# Changing a nanobody against a lipocalin-like protein

The target was a lipocalin-like domain-containing protein from Flavobacteriaceae.

Target sequence, possibly a single domain: MKHILFLACILISVSAYSQTEKELIGKWHLIGFTTPEGNKKSIQEEFGTTEVYQIFYKDHVFVSTIGDEEYSGTWELKDNNKELEIETDDGPLRFHVVYADKKKRTISNGMLGTLEYVRAANE

Starting nanobody, numbered sequentially along the chain: EVQLQASGGGLVQAGGSLRLSCAASRSDFAYLTMGWYRQAPGKQRELVASINSGGRTKYPDSVKGRFAISRDNAENTVYLQMNSLKPEDTAVYYCNTRNFATGEFWGQGTQVTVSS

The predicted pose of the binder on its target:
Amino acid sequence: MKHILFLACILISVSAYSQTEKELIGKWHLIGFTTPEGNKKSIQEEFGTTEVYQIFYKDHVFVSTIGDEEYSGTWELKDNNKELEIETDDGPLRFHVVYADKKKRTISNGMLGTLEYVRAANE
Amino acid sequence: EVQLQASGGGLVQAGGSLRLSCAASRSDFAYLTMGWYRQAPGKQRELVASINSGGRTKYPDSVKGRFAISRDNAENTVYLQMNSLKPEDTAVYYCNTRNFATGEFWGQGTQVTVSS
């Protein structure tokens, strides 16, 4: 089921996997990582911690934390909200939105892999 | 899996030069921040140079003007040119990649020894 275009809230029942800004804003906890080769990895083993978050603010500020590492920058949705661009001091990265709703989101980059998030309580 | 191979270390006289290289076996090289770090015995690992995907570089004051990082995206390789070397530059040098989504990945180090 897909659904969720801004207009789809009016029309109901369409599954176009795109991310609304309203849904994206908040805090997200990484729960799944699949390498570009297709290998599912343990978050603890791959990152050395389960505390891996992305935080999206209304003013387009972005924060990522990986344990004690912290990254900040800006975010923007592009290509009819099917693409997420995040710019930090490390340069821009673009992700395809694979799945998104109010509780879950999945993004991918062909070279970094597939990252699955759930909304954290502290949005 | 990320494979980073640092090379080019060795013994060099003070005032000399050395060029380190780090090859990445990844097709996403152009999207990564690449960095050189060093660790002397009993000290914490420290950044000596970084270069982001857009080519912007950073250096600590201790090496600024003496070290130069560059990248060759066609060869998936980052370089560190080290000039005017001092005994204090003696350390194991490591390269890494980093990004906000997947964090840091480290290569094996290469020993640099600067004799007086």

All structures and binding outcomes described here were predicted by computer rather than measured.

## Round 1: asparagine 99 to lysine

The binder's Asn99, in CDR3, rested against the target's Leu93. As a result of the change to lysine, predicted affinity decreased, and the starting sequence remained the working design. The variant could not be placed reliably, but a long, charged side chain probably suited this greasy neighbor poorly.

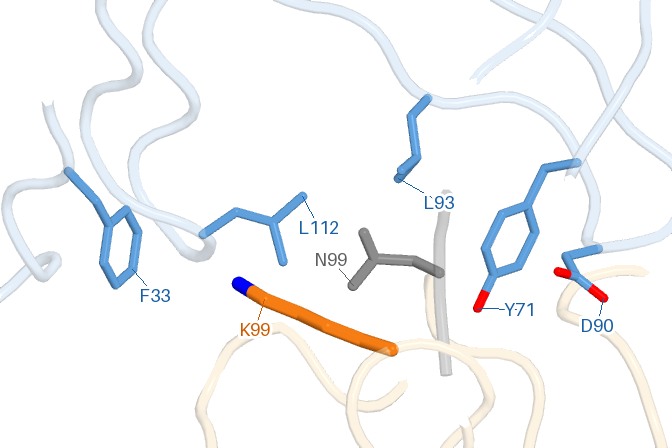
Asparagine 99 to lysine, overlaid on the earlier pose, with the old side chain gray, the new one orange and target residues, including Leu93 and Leu112, blue. Each close-up shows one of several predicted models, with close polar atoms joined by dashes; a bond that most other predictions lack is treated as absent in the text.

## Round 2: phenylalanine 100 to tyrosine

The binder's Phe100, in CDR3, sat among the target's Phe62, Ser64, Tyr71, Ile86, Thr88, Leu93 and Phe95, with its backbone hydrogen-bonded to Ser64. When tyrosine was introduced, predicted binding was weakened, so phenylalanine stayed. No dependable pose emerged. Tyrosine adds only a hydroxyl, which this largely nonpolar pocket may have lacked the room or the bonding partner to accept.

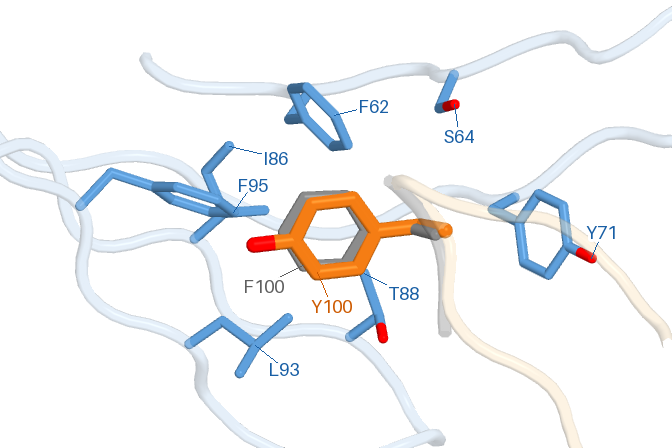
Phenylalanine 100 to tyrosine, with the target's Phe62, Tyr71, Ile86 and Phe95.

## Round 3: tyrosine 31 to isoleucine

The binder's Tyr31, in CDR1, lay against the target's Leu93 and Met111. The effect of isoleucine on predicted binding was positive, and this variant became the working design. Ile31 kept those neighbors and added the target's Leu112. A compact, branched side chain probably fitted this aliphatic patch better than a broad ring.

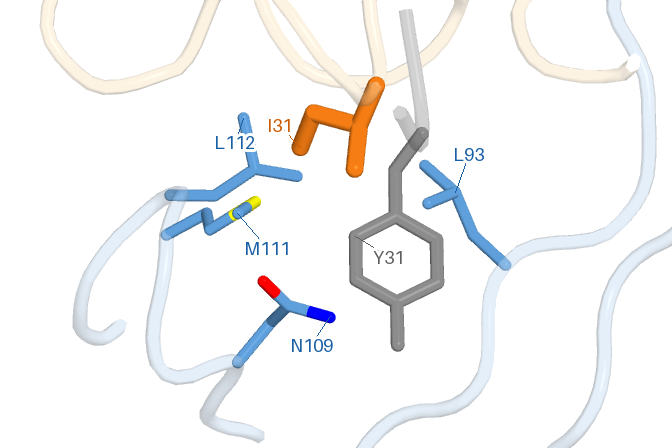
Tyrosine 31 to isoleucine, with the target's Leu93, Met111 and Leu112.

## Round 4: threonine 33 to isoleucine, asparagine 52 to histidine, lysine 58 to arginine, threonine 102 to serine

The binder's Thr33 hydrogen-bonded to the target's Asp90, while its Asn52 bonded to the backbone of the target's Asp89 and leaned on Asp90. Binder Lys58 formed a salt bridge with Asp89, and binder Thr102 grazed the target's Phe47, Ile66 and Leu112.

With these changes, predicted affinity fell sharply, and none was kept. The pose was uncertain and no single change could be blamed, though disturbing several partners of one acidic loop was plausibly costly.

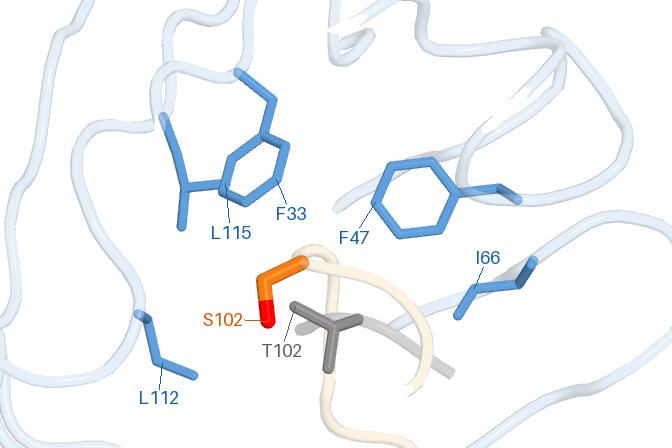
Threonine 102 to serine, with the target's Phe47, Ile66 and Leu112.

## Round 5: alanine 30 to glutamate

The binder's Ala30, in CDR1, touched the target's Met111. When glutamate was introduced, predicted binding was essentially unchanged, and the working design kept alanine. Glu30 made the same contact, perhaps using its carbon stem while its charge stayed in water.

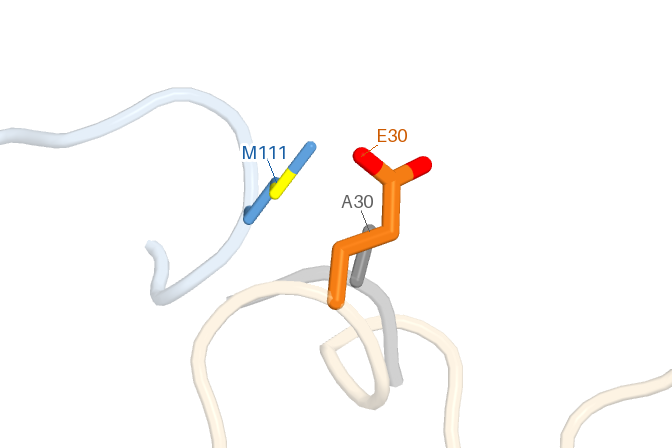
Alanine 30 to glutamate, beside the target's Met111.

## Round 6: threonine 102 to isoleucine

The binder's Thr102, in CDR3, only brushed the target's Phe47, Ile66 and Leu112. The effect of isoleucine on predicted binding was neutral, so threonine stayed. Ile102 settled more firmly against Phe47 and Leu112, but the extra nonpolar contact brought no clear benefit, for reasons the contacts did not reveal.

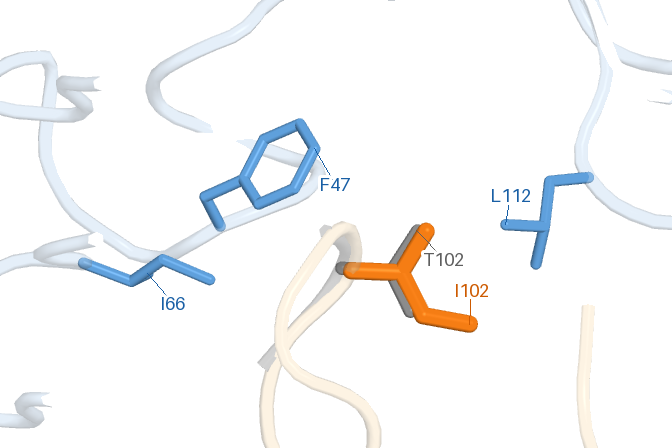
Threonine 102 to isoleucine, with the target's Phe47, Ile66 and Leu112.

## Round 7: asparagine 99 to glutamate

In the working design, Asn99 lightly touched the target's Ile66, Tyr71, Leu93 and Leu112. As a result of the change to glutamate, predicted affinity dropped steeply, and the variant was set aside. Its placement was unreliable. Together with the lysine result, this suggested that these mostly nonpolar surroundings disfavored a longer side chain with either charge.

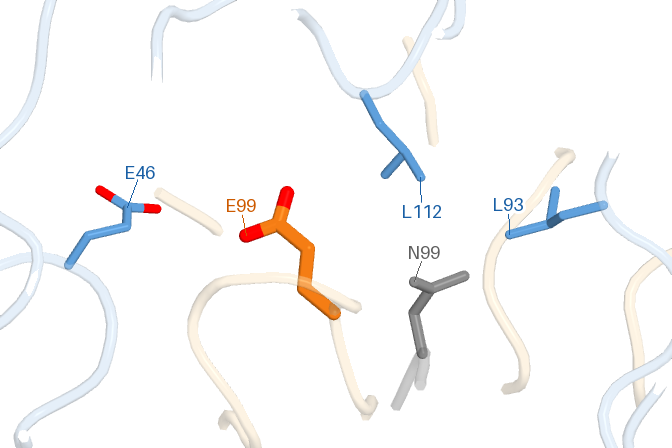
Asparagine 99 to glutamate, overlaid on the earlier pose near the target's Glu46, Leu93 and Leu112.

## Round 8: phenylalanine 100 to serine

The binder's Phe100 filled the target pocket that included Phe62, Tyr71, Ile86 and Phe95. When serine was introduced, predicted binding was weakened, and the change was dropped. Ser100 kept the backbone hydrogen bond to the target's Ser64 but packed against only Tyr71. A backbone bond needs no particular side chain, and it apparently could not compensate for an emptied pocket.

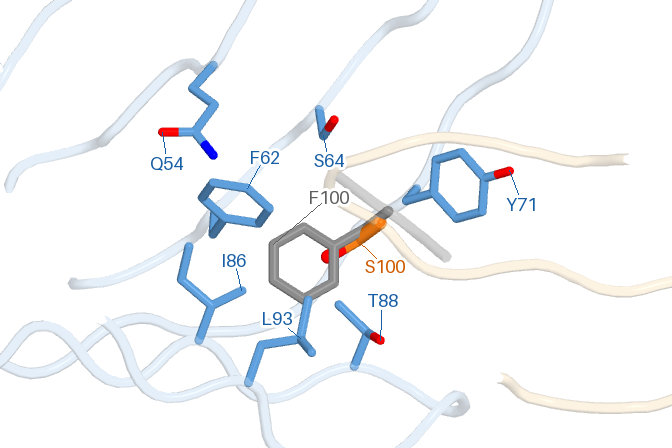
Phenylalanine 100 to serine, with the target's Phe62, Ser64, Tyr71 and Leu93.

## Round 9: serine 27 to asparagine, threonine 33 to lysine, asparagine 52 to threonine, asparagine 99 to valine

The binder's Ser27 had no lasting contact, its Thr33 and Asn52 held the target's Asp89–Asp90 loop, and its Asn99 skimmed the surface around the target's Leu93. The combined effect on predicted binding was strongly negative, and the working design stood. No trustworthy pose was found. As in round 4, both Thr33 and Asn52 had been replaced, which cast suspicion on them without isolating either.

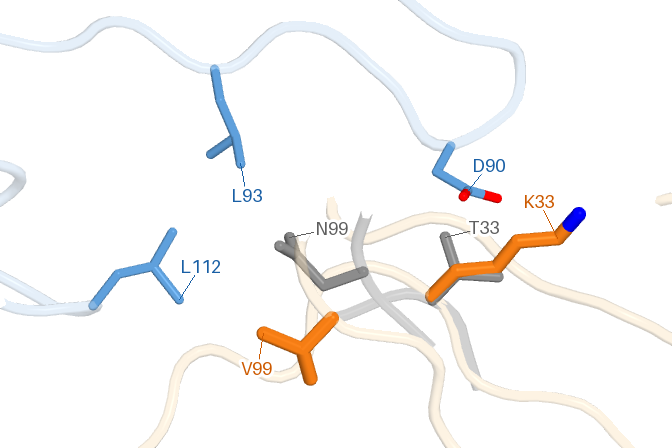
Threonine 33 to lysine and asparagine 99 to valine, overlaid on the earlier pose with the target's Asp90, Leu93 and Leu112.

## Round 10: phenylalanine 100 to glutamate

The ring of the binder's Phe100 nestled among the target's aromatic and aliphatic side chains. As a result of the change to glutamate, predicted affinity decreased greatly, so phenylalanine remained. The binding arrangement was unresolved. Glutamate would both remove the ring and require stripping water from a charge, which probably explained why it fared worse than tyrosine or serine.

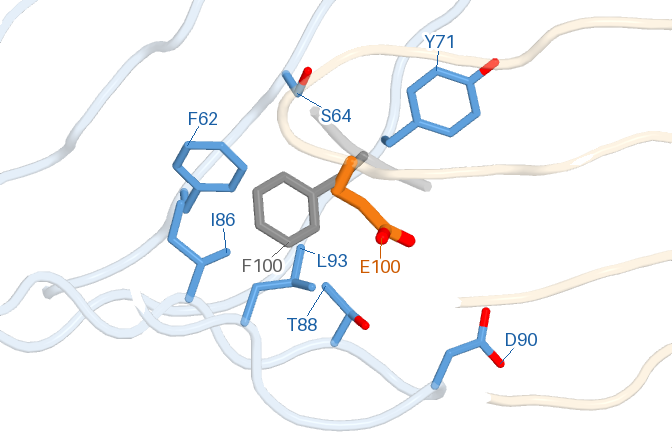
Phenylalanine 100 to glutamate, with the target's Phe62, Tyr71, Ile86 and Asp90.

## Round 11: asparagine 52 to lysine

The binder's Asn52, in CDR2, hydrogen-bonded to the backbone of the target's Asp89 and lay against Asp90. When lysine was introduced, predicted binding was weakened, and asparagine was retained.

Lys52 touched Asp89 without forming a salt bridge. Binder Lys58 lost its own bridge to Asp89, and binder Ile31 and Thr33 lost their packing against the target's Met111 and Asp90, respectively. Local fit seemed to matter more than adding positive charge near an acidic loop.

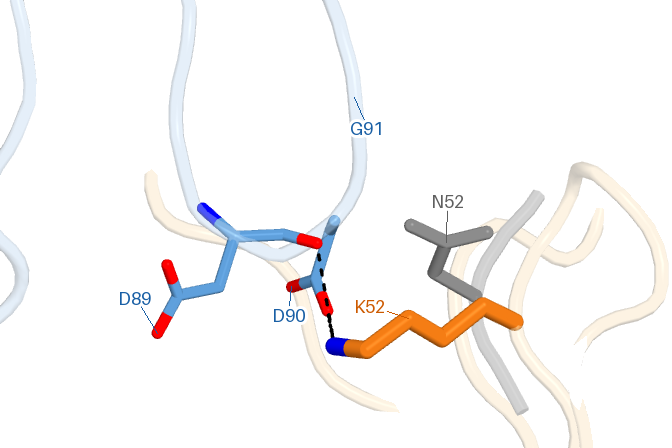
Asparagine 52 to lysine, with the target's Asp89, Asp90 and Gly91.

## Round 12: serine 27 to tryptophan, alanine 30 to glutamate, methionine 34 to leucine, arginine 56 to lysine

The binder's Ser27 and Met34 made no persistent contact, its Ala30 touched the target's Met111, and its Arg56 grazed the target's Asp89. The effect of these changes on predicted binding was positive, and all entered the working design.

Trp27 lay against the target's Phe33, Thr35, Pro36 and Lys41 and hydrogen-bonded to the backbone of Met111 and Leu112. Glu30 still touched Met111, while Leu34 and Lys56 had no stable partners. Binder Arg26 gained a salt bridge to the target's Glu46, and binder Thr102 closed against Leu112. Tryptophan, offering a broad ring and a hydrogen-bond donor, was the likeliest contributor, but it was not tested alone.

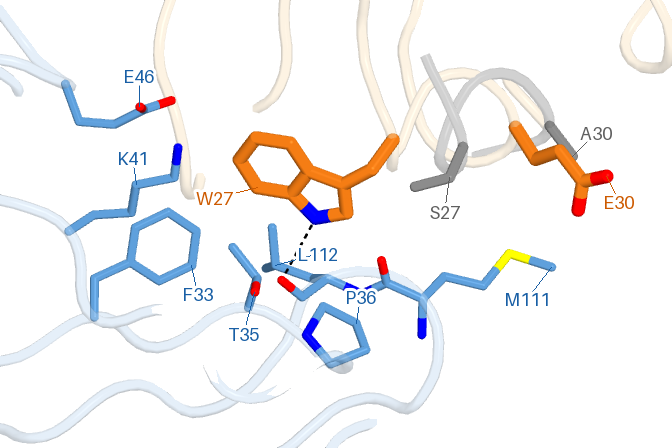
Serine 27 to tryptophan and alanine 30 to glutamate, with the target's Phe33, Pro36, Lys41 and Met111.

## Round 13: glycine 54 to valine

The binder's Gly54, in CDR2, had no regular contact with the target. As a result of the change to valine, predicted affinity increased, and it was carried forward.

Val54 itself only brushed the target's Pro92. However, binder Asn52 regained its hydrogen bond to the target's Asp89 backbone, and binder Ser53 bonded to the backbone of Asp90, although Thr102 eased away from the target's Leu112. Replacing a flexible glycine may have steadied CDR2 in a shape suited to these bonds.

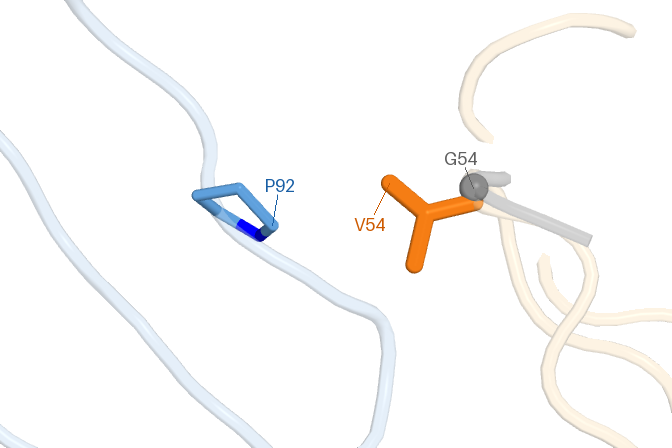
Glycine 54 to valine, beside the target's Pro92.

## Round 14: serine 53 to glutamate

The binder's Ser53 hydrogen-bonded to the target's Asp90 backbone through both its side chain and its main chain. When glutamate was introduced, predicted binding was weakened, so serine stayed.

Glu53 merely skimmed the target's Asp90, Gly91 and Pro92. Binder Thr102 regained its packing against the target's Leu112, but Asn52 and Lys58 lost their bonds to Asp89, and Phe100 its backbone bond to Asp90. A larger, negative side chain probably pushed the acidic loop away.

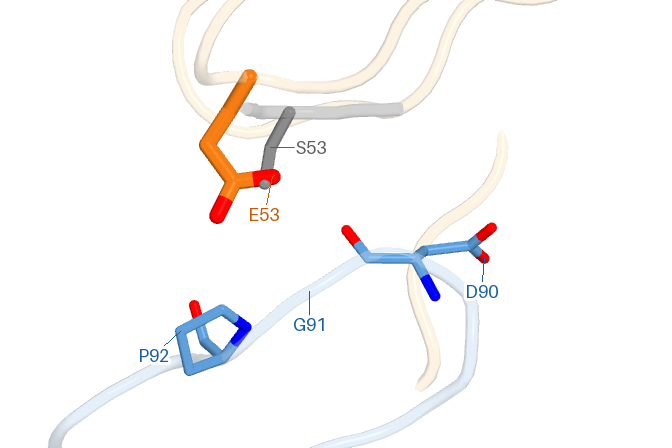
Serine 53 to glutamate, with the target's Asp90, Gly91 and Pro92.

## Round 15: asparagine 52 to glycine

The amide of the binder's Asn52 bonded to the target's Asp89 backbone, alongside Asp90. The effect of glycine on predicted binding was negative, and it was not adopted. Gly52 scarcely reached Asp90, and binder Ser53 and Phe100 lost their hydrogen bonds to that residue. Since both lengthening and removing this side chain disrupted neighboring contacts, asparagine appeared to organize the local network.

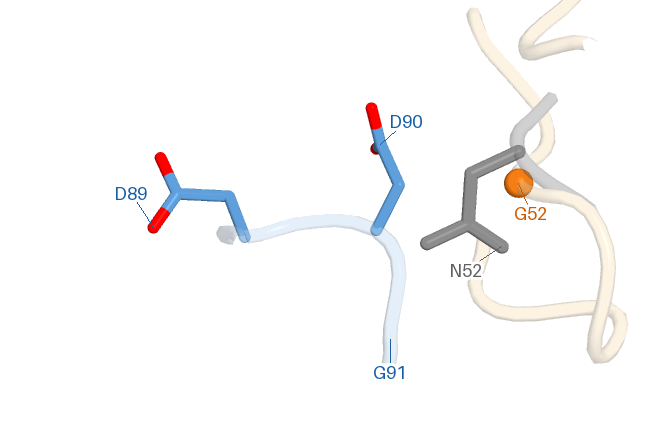
Asparagine 52 to glycine, with the target's Asp89, Asp90 and Gly91.

## Round 16: tryptophan 27 to isoleucine, arginine 98 to histidine, threonine 102 to leucine, glycine 103 to threonine

The binder's Trp27 covered the target's Phe33, Thr35, Pro36 and Lys41, and its Arg98 rested on the target's Tyr71. Binder Thr102 and Gly103 made glancing contacts around the target's Ile66. With these changes, predicted affinity fell sharply, and all were discarded. The variant had no convincing pose. Losing the tryptophan ring or crowding CDR3 could each have contributed.

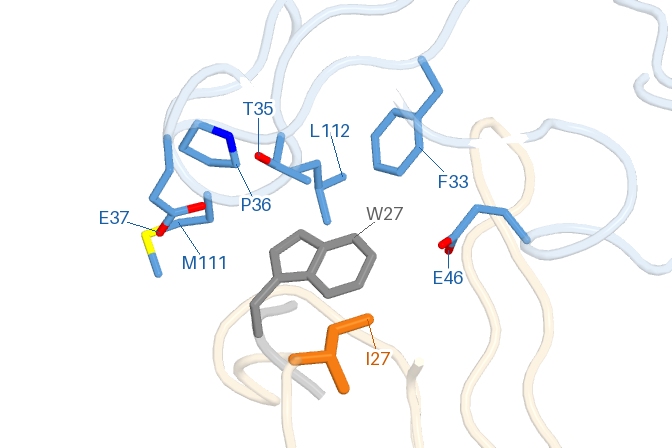
Tryptophan 27 to isoleucine, with the target's Phe33, Thr35, Pro36 and Leu112.

## Round 17: tryptophan 27 to serine, isoleucine 31 to tyrosine, lysine 58 to asparagine, glycine 103 to proline

The binder's Trp27 lay by the target's Phe33 and Pro36, and its Ile31 on the target's Leu93, Met111 and Leu112. Binder Lys58 paired with the target's Asp89, and binder Gly103 grazed the target's Ile66, Glu69 and Tyr71. When these changes were introduced, predicted binding was greatly weakened, and the working design stood.

Ser27 only brushed Met111, Tyr31 missed Leu112, and Asn58 lost the salt bridge. Binder Arg26, Glu30 and Glu104 also lost contacts. Pro103 met the target's Glu46 and Phe47, and Val54 closed on its Pro92, but these gains apparently could not offset the losses.

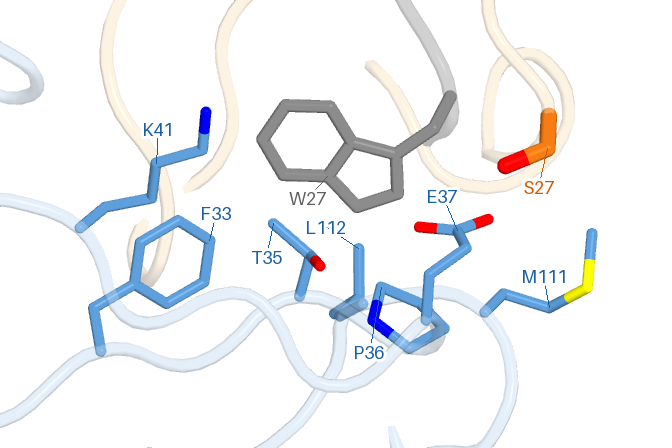
Tryptophan 27 to serine, with the target's Phe33, Pro36, Lys41 and Met111.

## Round 18: isoleucine 31 to tyrosine

The binder's Ile31 sat against the target's Leu93, Met111 and Leu112. The effect of tyrosine alone on predicted binding was strongly negative, so isoleucine stayed.

Tyr31 kept those neighbors and added the target's Asn109, yet binder Arg26 lost its salt bridge to the target's Glu46, and binder Trp27 its hydrogen bond to the Leu112 backbone. The larger ring probably displaced the rest of CDR1, so touching more residues did not mean a better fit. This change could also have accounted for much of the loss in round 17.

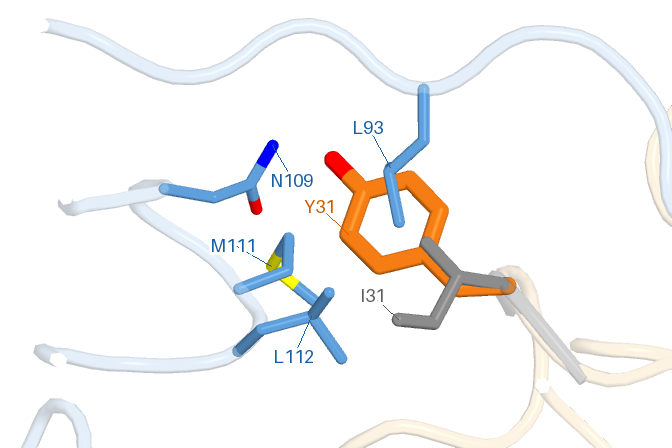
Isoleucine 31 to tyrosine, with the target's Leu93, Asn109, Met111 and Leu112.

## The final design

The best design emerged from round 13 and carried Trp27, Glu30, Ile31, Leu34, Val54 and Lys56. It was predicted to bind far better than the starting nanobody, with moderate confidence in the modelled interface.

Final sequence: EVQLQASGGGLVQAGGSLRLSCAASRWDFEILTLGWYRQAPGKQRELVASINSVGKTKYPDSVKGRFAISRDNAENTVYLQMNSLKPEDTAVYYCNTRNFATGEFWGQGTQVTVSS

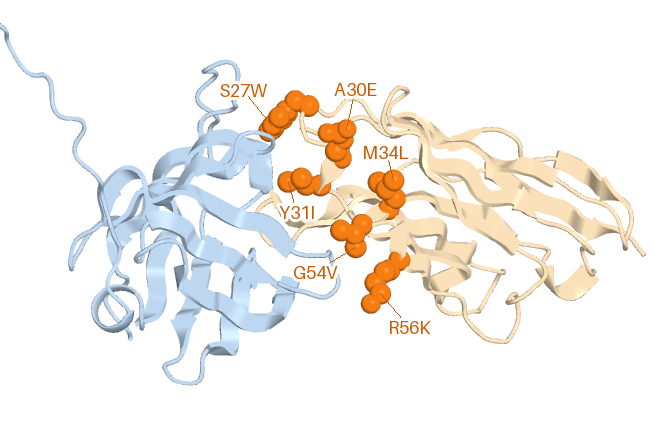
The final complex, with the target pale blue, the binder pale orange and side chains that differ from the start as orange spheres.

## What this target wants from a binder

The predictions favored phenylalanine at binder position 100, filling the pocket around the target's Phe62, Tyr71, Ile86 and Phe95. In CDR1, they favored compact, nonpolar Ile31 on the target's Leu93, Met111 and Leu112. They probably also favored a large aromatic at position 27, beside the target's Phe33 and Pro36, although Trp27 was only tested alongside other changes.

At the target's Asp89–Asp90 loop, the models preferred short hydrogen-bonding side chains, the binder's Asn52 and Ser53, supported by Val54. Binder Thr33 and Lys58 also held this loop, and Arg26 paired with the target's Glu46, but their individual worth remained untested. Binder positions 30 and 102 tolerated glutamate and isoleucine, respectively, without clear gain.

The predictions disfavored either charge at binder position 99, polar or charged replacements at 100, tyrosine at 31, lysine or glycine at 52, and glutamate at 53.